Q: The target is a MoaD/ThiS family protein from a Candidatus Bathyarchaeota archaeon, possibly a single domain of it: MEVRIRYLSREMAKLFGSDKKREIISLSDNAKYEDLLNLLNEKYKKAVETLYGGKYREMMSDVFMFICEGNFVEGMSDKKINPNSEVLVAYADIGG

The starting binder is a nanobody of 112 residues: EVQLVESGGGLVQAGGSLRLSCVASGITVDGNVFAWYRQPPGNERDWVATIANDGTKYADSVKGRFTVSRDNAKNTLYLQMNSLEPEDTATYYCWDVERDIWGQGTLVTVSS

Computed backbone of the complex, before any changes:
Amino acid sequence: MEVRIRYLSREMAKLFGSDKKREIISLSDNAKYEDLLNLLNEKYKKAVETLYGGKYREMMSDVFMFICEGNFVEGMSDKKINPNSEVLVAYADIGG
Amino acid sequence: EVQLVESGGGLVQAGGSLRLSCVASGITVDGNVFAWYRQPPGNERDWVATIANDGTKYADSVKGRFTVSRDNAKNTLYLQMNSLEPEDTATYYCWDVERDIWGQGTLVTVSS
């Protein structure tokens, strides 16, 4: 299945290894939101390692929130992904 | 066009309470995701809280003292601030998370 991701900025997208504010991610047809969150965390860890050489220590869940259809994605982690929806990645804490 | 207008800021003594309002136009507050941020003098904006359909998340520094609510009839978001501390002094902003639209801010000053 294809899942649509929107990042609020291109700078945020770079922290997930994307060069664009909108990205399409492929997952298995029976994927749940926890599978998407795990994949996003892998992308985040890889991107921040590349950008900061392992000195960056913030957990993805401490910095970002994930919104889908007006709900927190973490509260739906055991639900099957709705293929017609878009997942928004936004900052929960925009550190200076 | 979506617009957000904050109000209700002012001077309050430590230990006091204050309720901020964010009036939305061009969008309904029901069913959409909004956040409160604050900017202390000379500092960056800090996240305060985010309200979604399925709940509300709070920064650790305000948890248990601040409450976000909606009034759909008035198309308004509220930030109820209790047990205020001088460190809560800041300009408070509401934010349409999904559309990346900010209000103008309202100043809260907490005196000791």

Where do the two meet?

A: All structures and binding outcomes here are computed predictions, not measurements. Numbering runs sequentially along each chain and follows no antibody scheme.

The nanobody's CDR2 lies along the target loop containing Gly70, Asn71 and Phe72. CDR1 reaches target Ile67 and Gly70, while CDR3 meets target Leu8 and the strand residues Arg6, Met65 and Leu88. The framework touches the target's tail from Tyr91 onward. This design is the reference until a mutant outranks it and takes its place.

Q: What does A52S do in CDR2?

A: It is predicted to diminish binding, so alanine stays. Serine rests against target Phe72 just as alanine does, but nearby binder Asp54 loses its packing against that ring. The added hydroxyl may crowd a snug spot and disturb its neighbour.

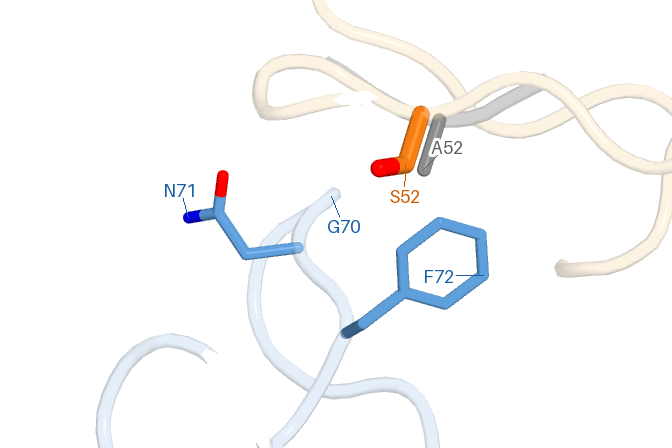
A52S is shown with the old side chain in gray, the new one in orange, and target Gly70, Asn71 and Phe72 in blue. In every panel, a dashed line is a polar contact in that particular model; the discussion ignores those that don't recur across predictions.

Q: And N53I, next door?

A: That is predicted to be neutral, and the reference is unchanged. Isoleucine gives up asparagine's side-chain hydrogen bond to the backbone of target Gly70, but keeps the packing and the backbone-to-backbone bond there. The side-chain bond appears dispensable.

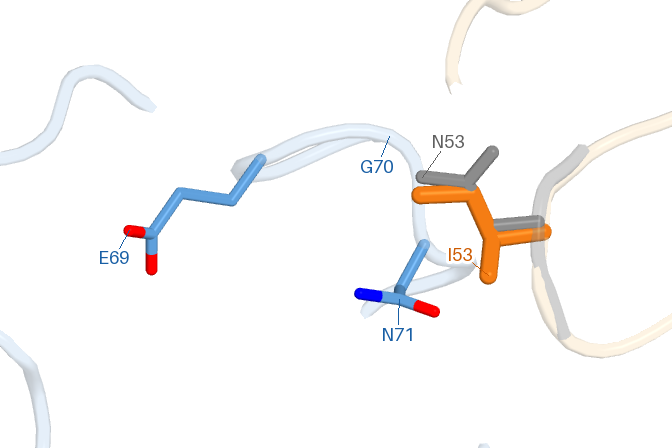
N53I is shown beside target Glu69, Gly70 and Asn71.

Q: How does V97P in CDR3 fare?

A: The mutant ranks lower and is dropped. Valine lies against target Met65, whereas proline meets target Leu88. Proline restricts the backbone and lacks valine's branched shape, so it may fit this hydrophobic surface less well.

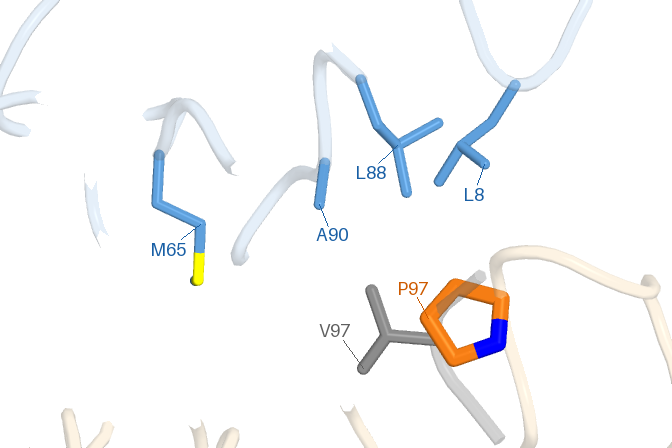
V97P appears with target Leu8, Met65, Leu88 and Ala90.

Q: What about K57L in CDR2?

A: It ranks about level with the reference and is not adopted. Leucine preserves lysine's contact with target Phe72 but cannot form its salt bridge to target Glu74. Either that bridge contributes little, or nonpolar packing makes up for it.

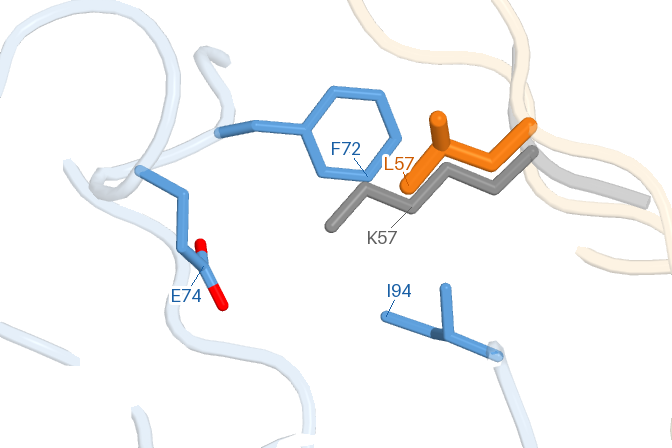
K57L is drawn with target Phe72, Glu74 and Ile94.

Q: What happens with D54N+K57M, both in CDR2?

A: The pair is predicted to boost binding and becomes the reference. Like aspartate, binder Asn54 sits against target Asn71 and Phe72 and hydrogen-bonds to the Phe72 backbone. Binder Met57 stays on Phe72 without the salt bridge, and binder Ala52 gains contact with Asn71. Uncharged side chains may be easier to bury around the aromatic ring, though neither mutation can be credited alone.

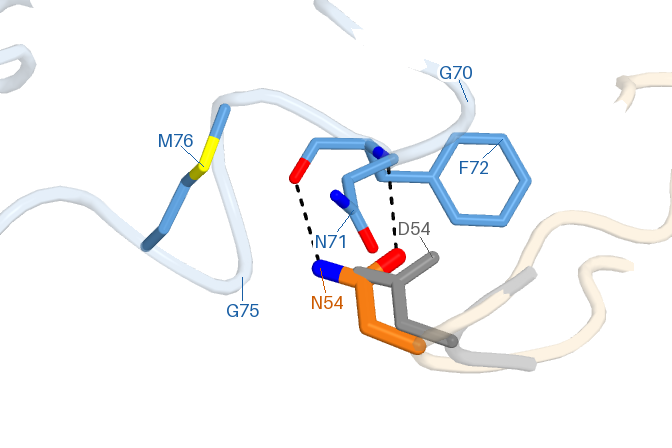
D54N is shown among target Gly70, Asn71, Phe72, Gly75 and Met76.

Q: How about E98W in CDR3?

A: This mutation is predicted to be beneficial and is carried forward. Glutamate in the reference touches target Ile67 and Leu88, with its backbone hydrogen-bonded to target Arg6. Tryptophan retains all of this and also reaches target Glu86. Its broad ring probably covers the hydrophobic strand surface better, and removing a negative charge near Glu86 may help.

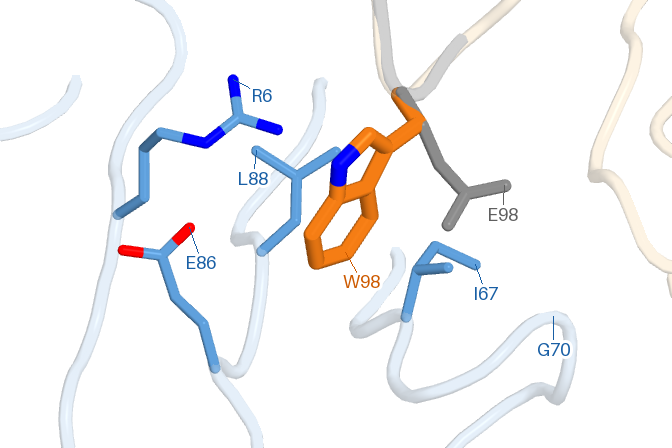
E98W appears with target Arg6, Ile67, Gly70, Glu86 and Leu88.

Q: What comes of G31S+W98R, in CDR1 and CDR3?

A: It ranks far lower, so the reference stands. Binder residue 31 only grazes target Gly70, as either glycine or serine. Binder Arg98 keeps the backbone bond to target Arg6 but loses tryptophan's packing against target Ile67, Glu86 and Leu88. That loss is a plausible cause, although the serine's effect cannot be separated out.

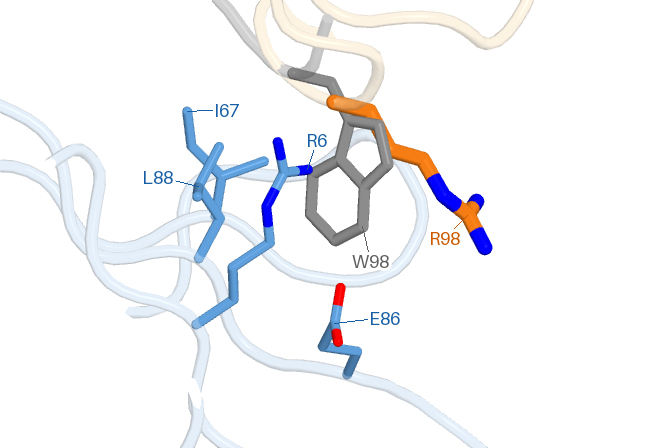
W98R is drawn beside target Arg6, Ile67, Glu86 and Leu88.

Q: And T56V+A59V in CDR2?

A: Predicted binding is essentially unchanged, and neither mutation is kept. Binder residue 56 remains at the fringe of target Phe72. Binder Val59 brushes the target tail from Asp93 to Gly96, where alanine has no steady contact. Elsewhere, binder Asp60 gains a backbone-to-backbone bond with target Ile94, and target Met65 gains binder Trp47 as a partner while losing Val97. These shifts may be minor or may cancel out.

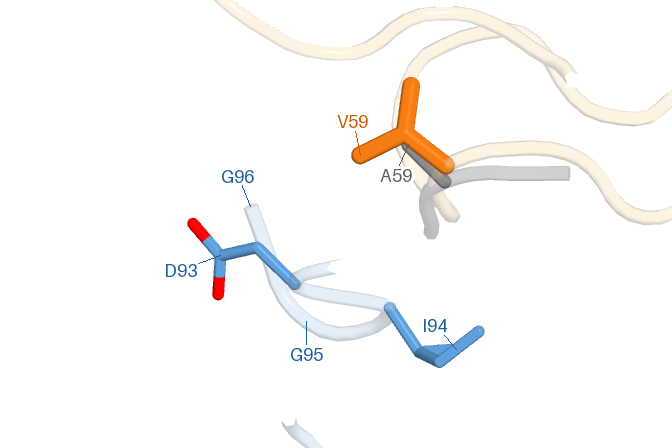
A59V is shown with target Asp93, Ile94, Gly95 and Gly96.

Q: What does V97W do in CDR3?

A: It is predicted to be strongly deleterious, so valine remains. Tryptophan trades target Met65 for Ile67 and Leu88. Binder Trp47 picks up Met65, but binder Trp98 loses Ile67. The adjacent tryptophans seem to compete for one patch, which suggests that valine's compact shape fits better.

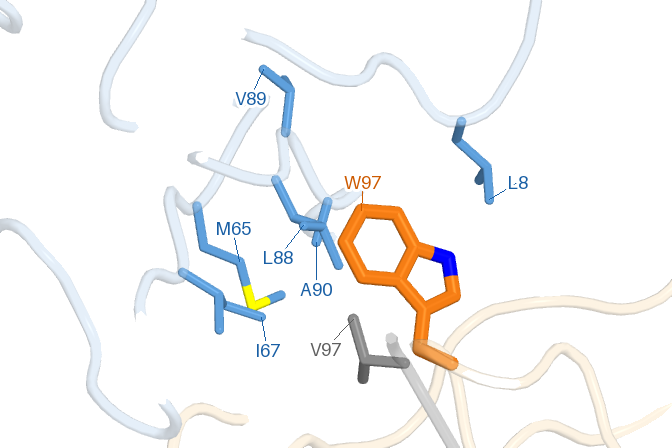
V97W appears among target Leu8, Met65, Ile67, Leu88 and Ala90.

Q: How does N54L in CDR2 compare?

A: The mutant ranks far below the reference and is discarded. It has no reliably predicted placement, so its contacts are unknown. Leucine is close to asparagine in size but cannot make the side-chain hydrogen bond to the backbone of target Phe72, which may help anchor CDR2.

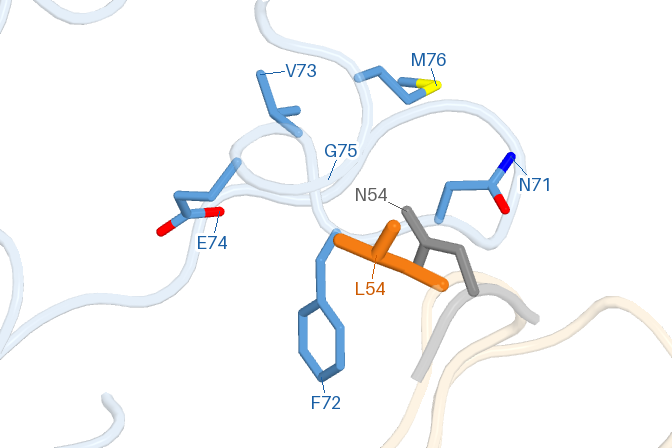
N54L is laid onto the earlier design's pose, beside target Asn71 through Met76.

Q: What about T50F, also in CDR2?

A: It ranks higher and becomes the reference. Phenylalanine keeps threonine's contacts with target Met65 and Phe72 and extends to target Ile94, plausibly filling the space between these nonpolar side chains.

The surroundings adjust too. Binder Tyr37 moves its hydrogen bond from the backbone of target Tyr91 to that of Ala92, and binder Val97 gains target Ile67. Binder Trp47 leaves Ala92, and binder Asn53 loses its side-chain bond to target Gly70.

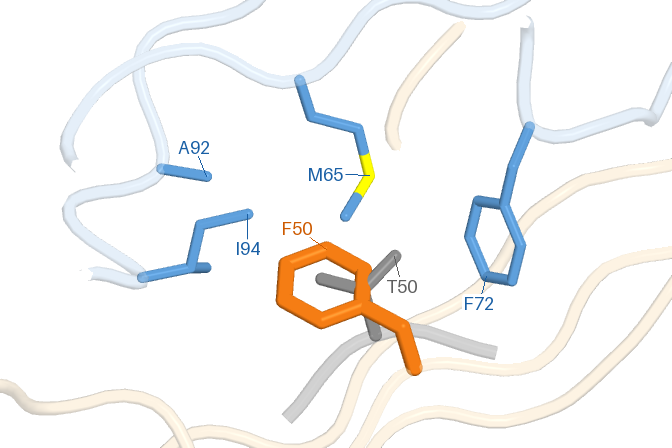
T50F is shown with target Met65, Phe72, Ala92 and Ile94.

Q: And A52V, two residues along?

A: Valine is predicted to diminish binding sharply and is not kept. Binder Ala52 nestles against target Asn71 and Phe72, whereas the mutant cannot be placed with confidence. Since polar serine and nonpolar valine both rank lower, lack of room is the likely explanation.

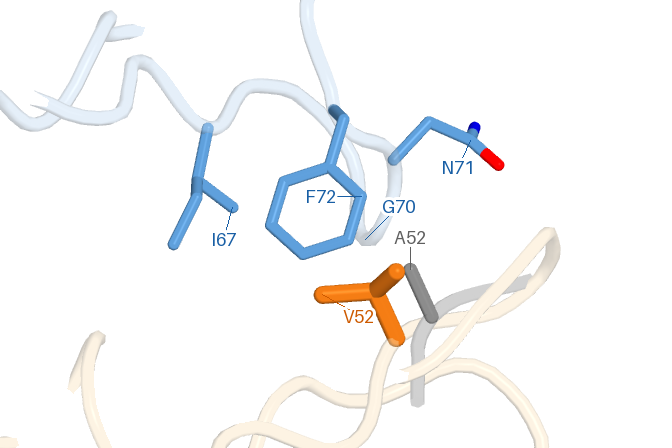
A52V appears beside target Ile67, Gly70, Asn71 and Phe72.

Q: What is the outcome of N53M+G55L in the same loop?

A: Together they are predicted to be highly deleterious, and the reference holds. There, binder Asn53 pairs its backbone with target Gly70, and binder Gly55 skims target Phe72. How the mutant sits is uncertain. Because N53I is tolerated, the loop may depend on glycine's small size or flexibility, but this pair does not isolate G55L.

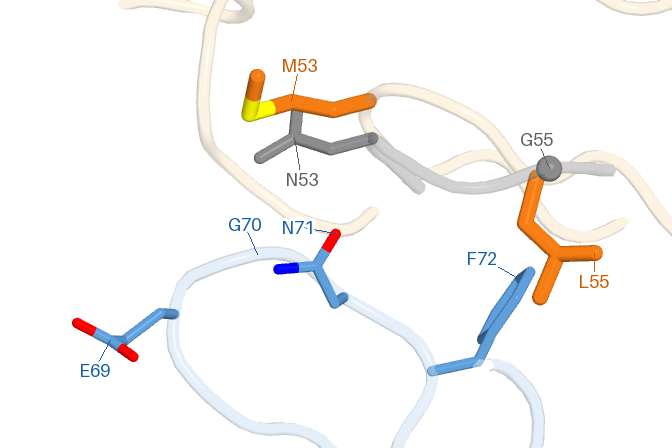
N53M+G55L is overlaid on the earlier design's pose, with target Glu69, Gly70, Asn71 and Phe72.

Q: How does N54Q fare?

A: It ranks much lower, so asparagine stays. No dependable arrangement of the complex emerges. Glutamine offers the same amide on a chain one carbon longer, which may overshoot the backbone of target Phe72. Taken with N54L, this suggests that both length and hydrogen bonding matter at binder position 54.

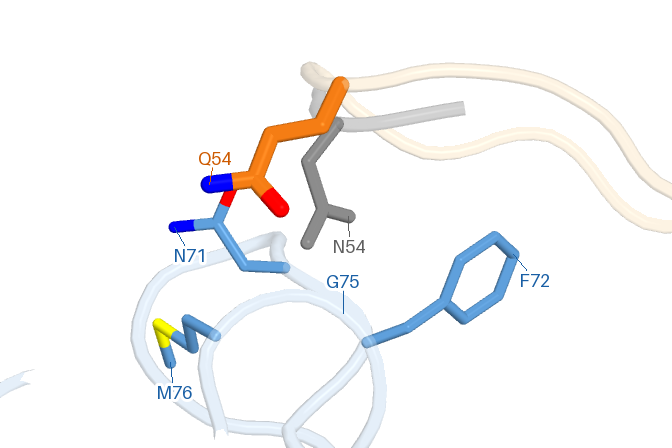
N54Q is superposed on the earlier design's pose, near target Asn71, Phe72, Gly75 and Met76.

Q: What happens with W95M+D100V in CDR3?

A: The pair is predicted to diminish binding greatly and is set aside. Binder Trp95 and Asp100 both press against target Leu8, but Met95 has no steady target contact and Val100 hardly reaches Leu8. Binder Tyr37 also loses its bond to target Ala92, and binder Phe50 loses target Ile94. Uncovering Leu8 may loosen the hold on the tail, though each mutation's share is unknown.

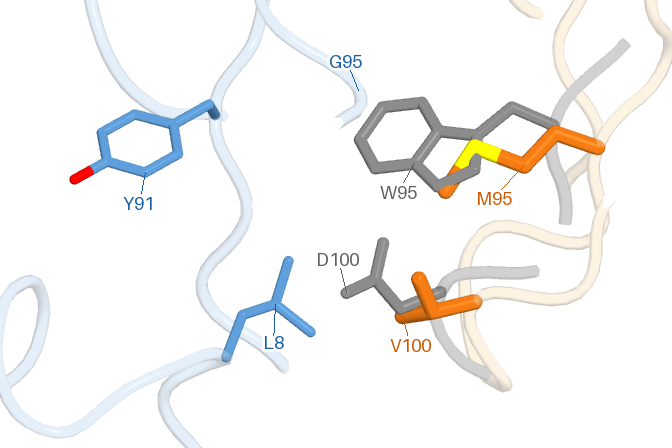
W95M+D100V is drawn with target Leu8, Tyr91 and Gly95.

Q: And V33I+W98F, in CDR1 and CDR3?

A: This mutant ranks far lower and is not retained. Its position on the target is too uncertain to assign contacts. In the reference, binder Val33 touches target Ile67 and Gly70, and binder Trp98 shares Ile67. Enlarging one side chain while shrinking the other could spoil their joint fit, but either mutation alone might be responsible.

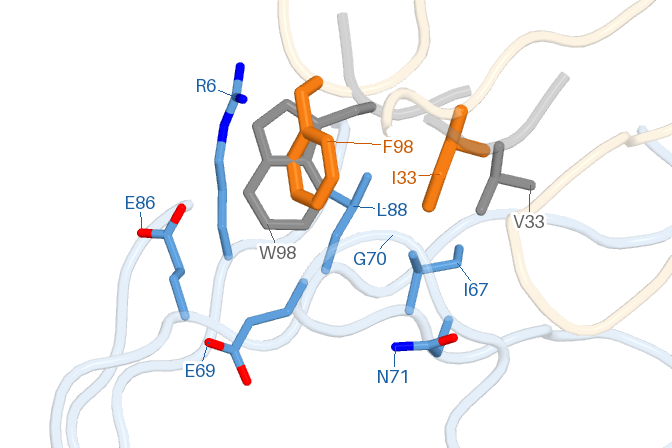
V33I+W98F appears with target Arg6, Ile67, Gly70, Glu86 and Leu88.

Q: What does W98I do?

A: It is predicted to be severely deleterious, so tryptophan stays. The backbone bond to target Arg6 survives, but packing against target Ile67, Glu86 and Leu88 disappears. A new contact between binder Phe50 and target Ala92 does not make up for it. Hydrophobicity alone seems insufficient, and the side chain probably needs the reach and shape to lie across the strands.

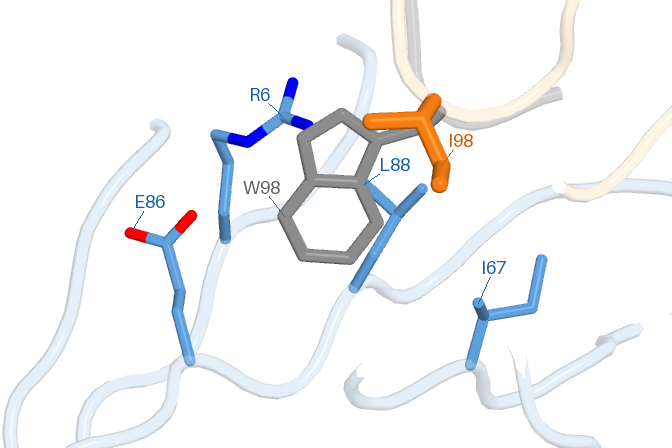
W98I is shown beside target Arg6, Ile67, Glu86 and Leu88.

Q: Which design ranks highest overall?

A: The one carrying T50F+D54N+K57M+E98W, which ranks far higher than the start and has a confidently predicted interface. Its sequence is: EVQLVESGGGLVQAGGSLRLSCVASGITVDGNVFAWYRQPPGNERDWVAFIANNGTMYADSVKGRFTVSRDNAKNTLYLQMNSLEPEDTATYYCWDVWRDIWGQGTLVTVSS

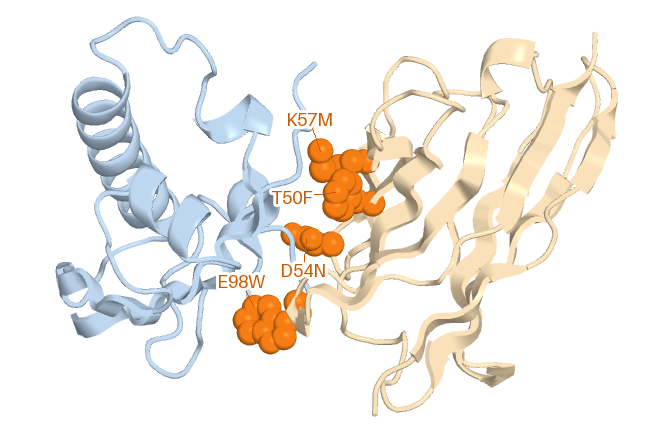
The whole final complex shows the target in pale blue and the binder in pale orange, with the side chains that differ from the start as orange spheres.

Q: What does this target want from a binder?

A: The predictions favor aromatic side chains on its hydrophobic patches: binder Phe50 against target Met65, Phe72 and Ile94, and binder Trp98 across target Ile67, Leu88 and neighbouring Glu86, with a backbone bond to Arg6. They also favor keeping compact binder Val33 and Val97 at target Ile67, and binder Trp95 and Asp100 together at target Leu8. Framework Tyr37 and Trp47 hold the target's tail, though no mutant tests them.

Along the target loop from Gly70 to Phe72, close fit appears to matter most. The favored binder has a small alanine at 52, a backbone hydrogen bond at 53 and a short hydrogen-bonding asparagine at 54, accompanied by methionine at 57. A salt bridge to target Glu74 seems unnecessary.

In the binder, the predictions argue against enlarging Ala52, lengthening Asn54 or making it nonpolar, placing proline or tryptophan at 97, and giving up the reach of Trp98. Bulk at Gly55 also looks risky, although that rests only on a paired mutation.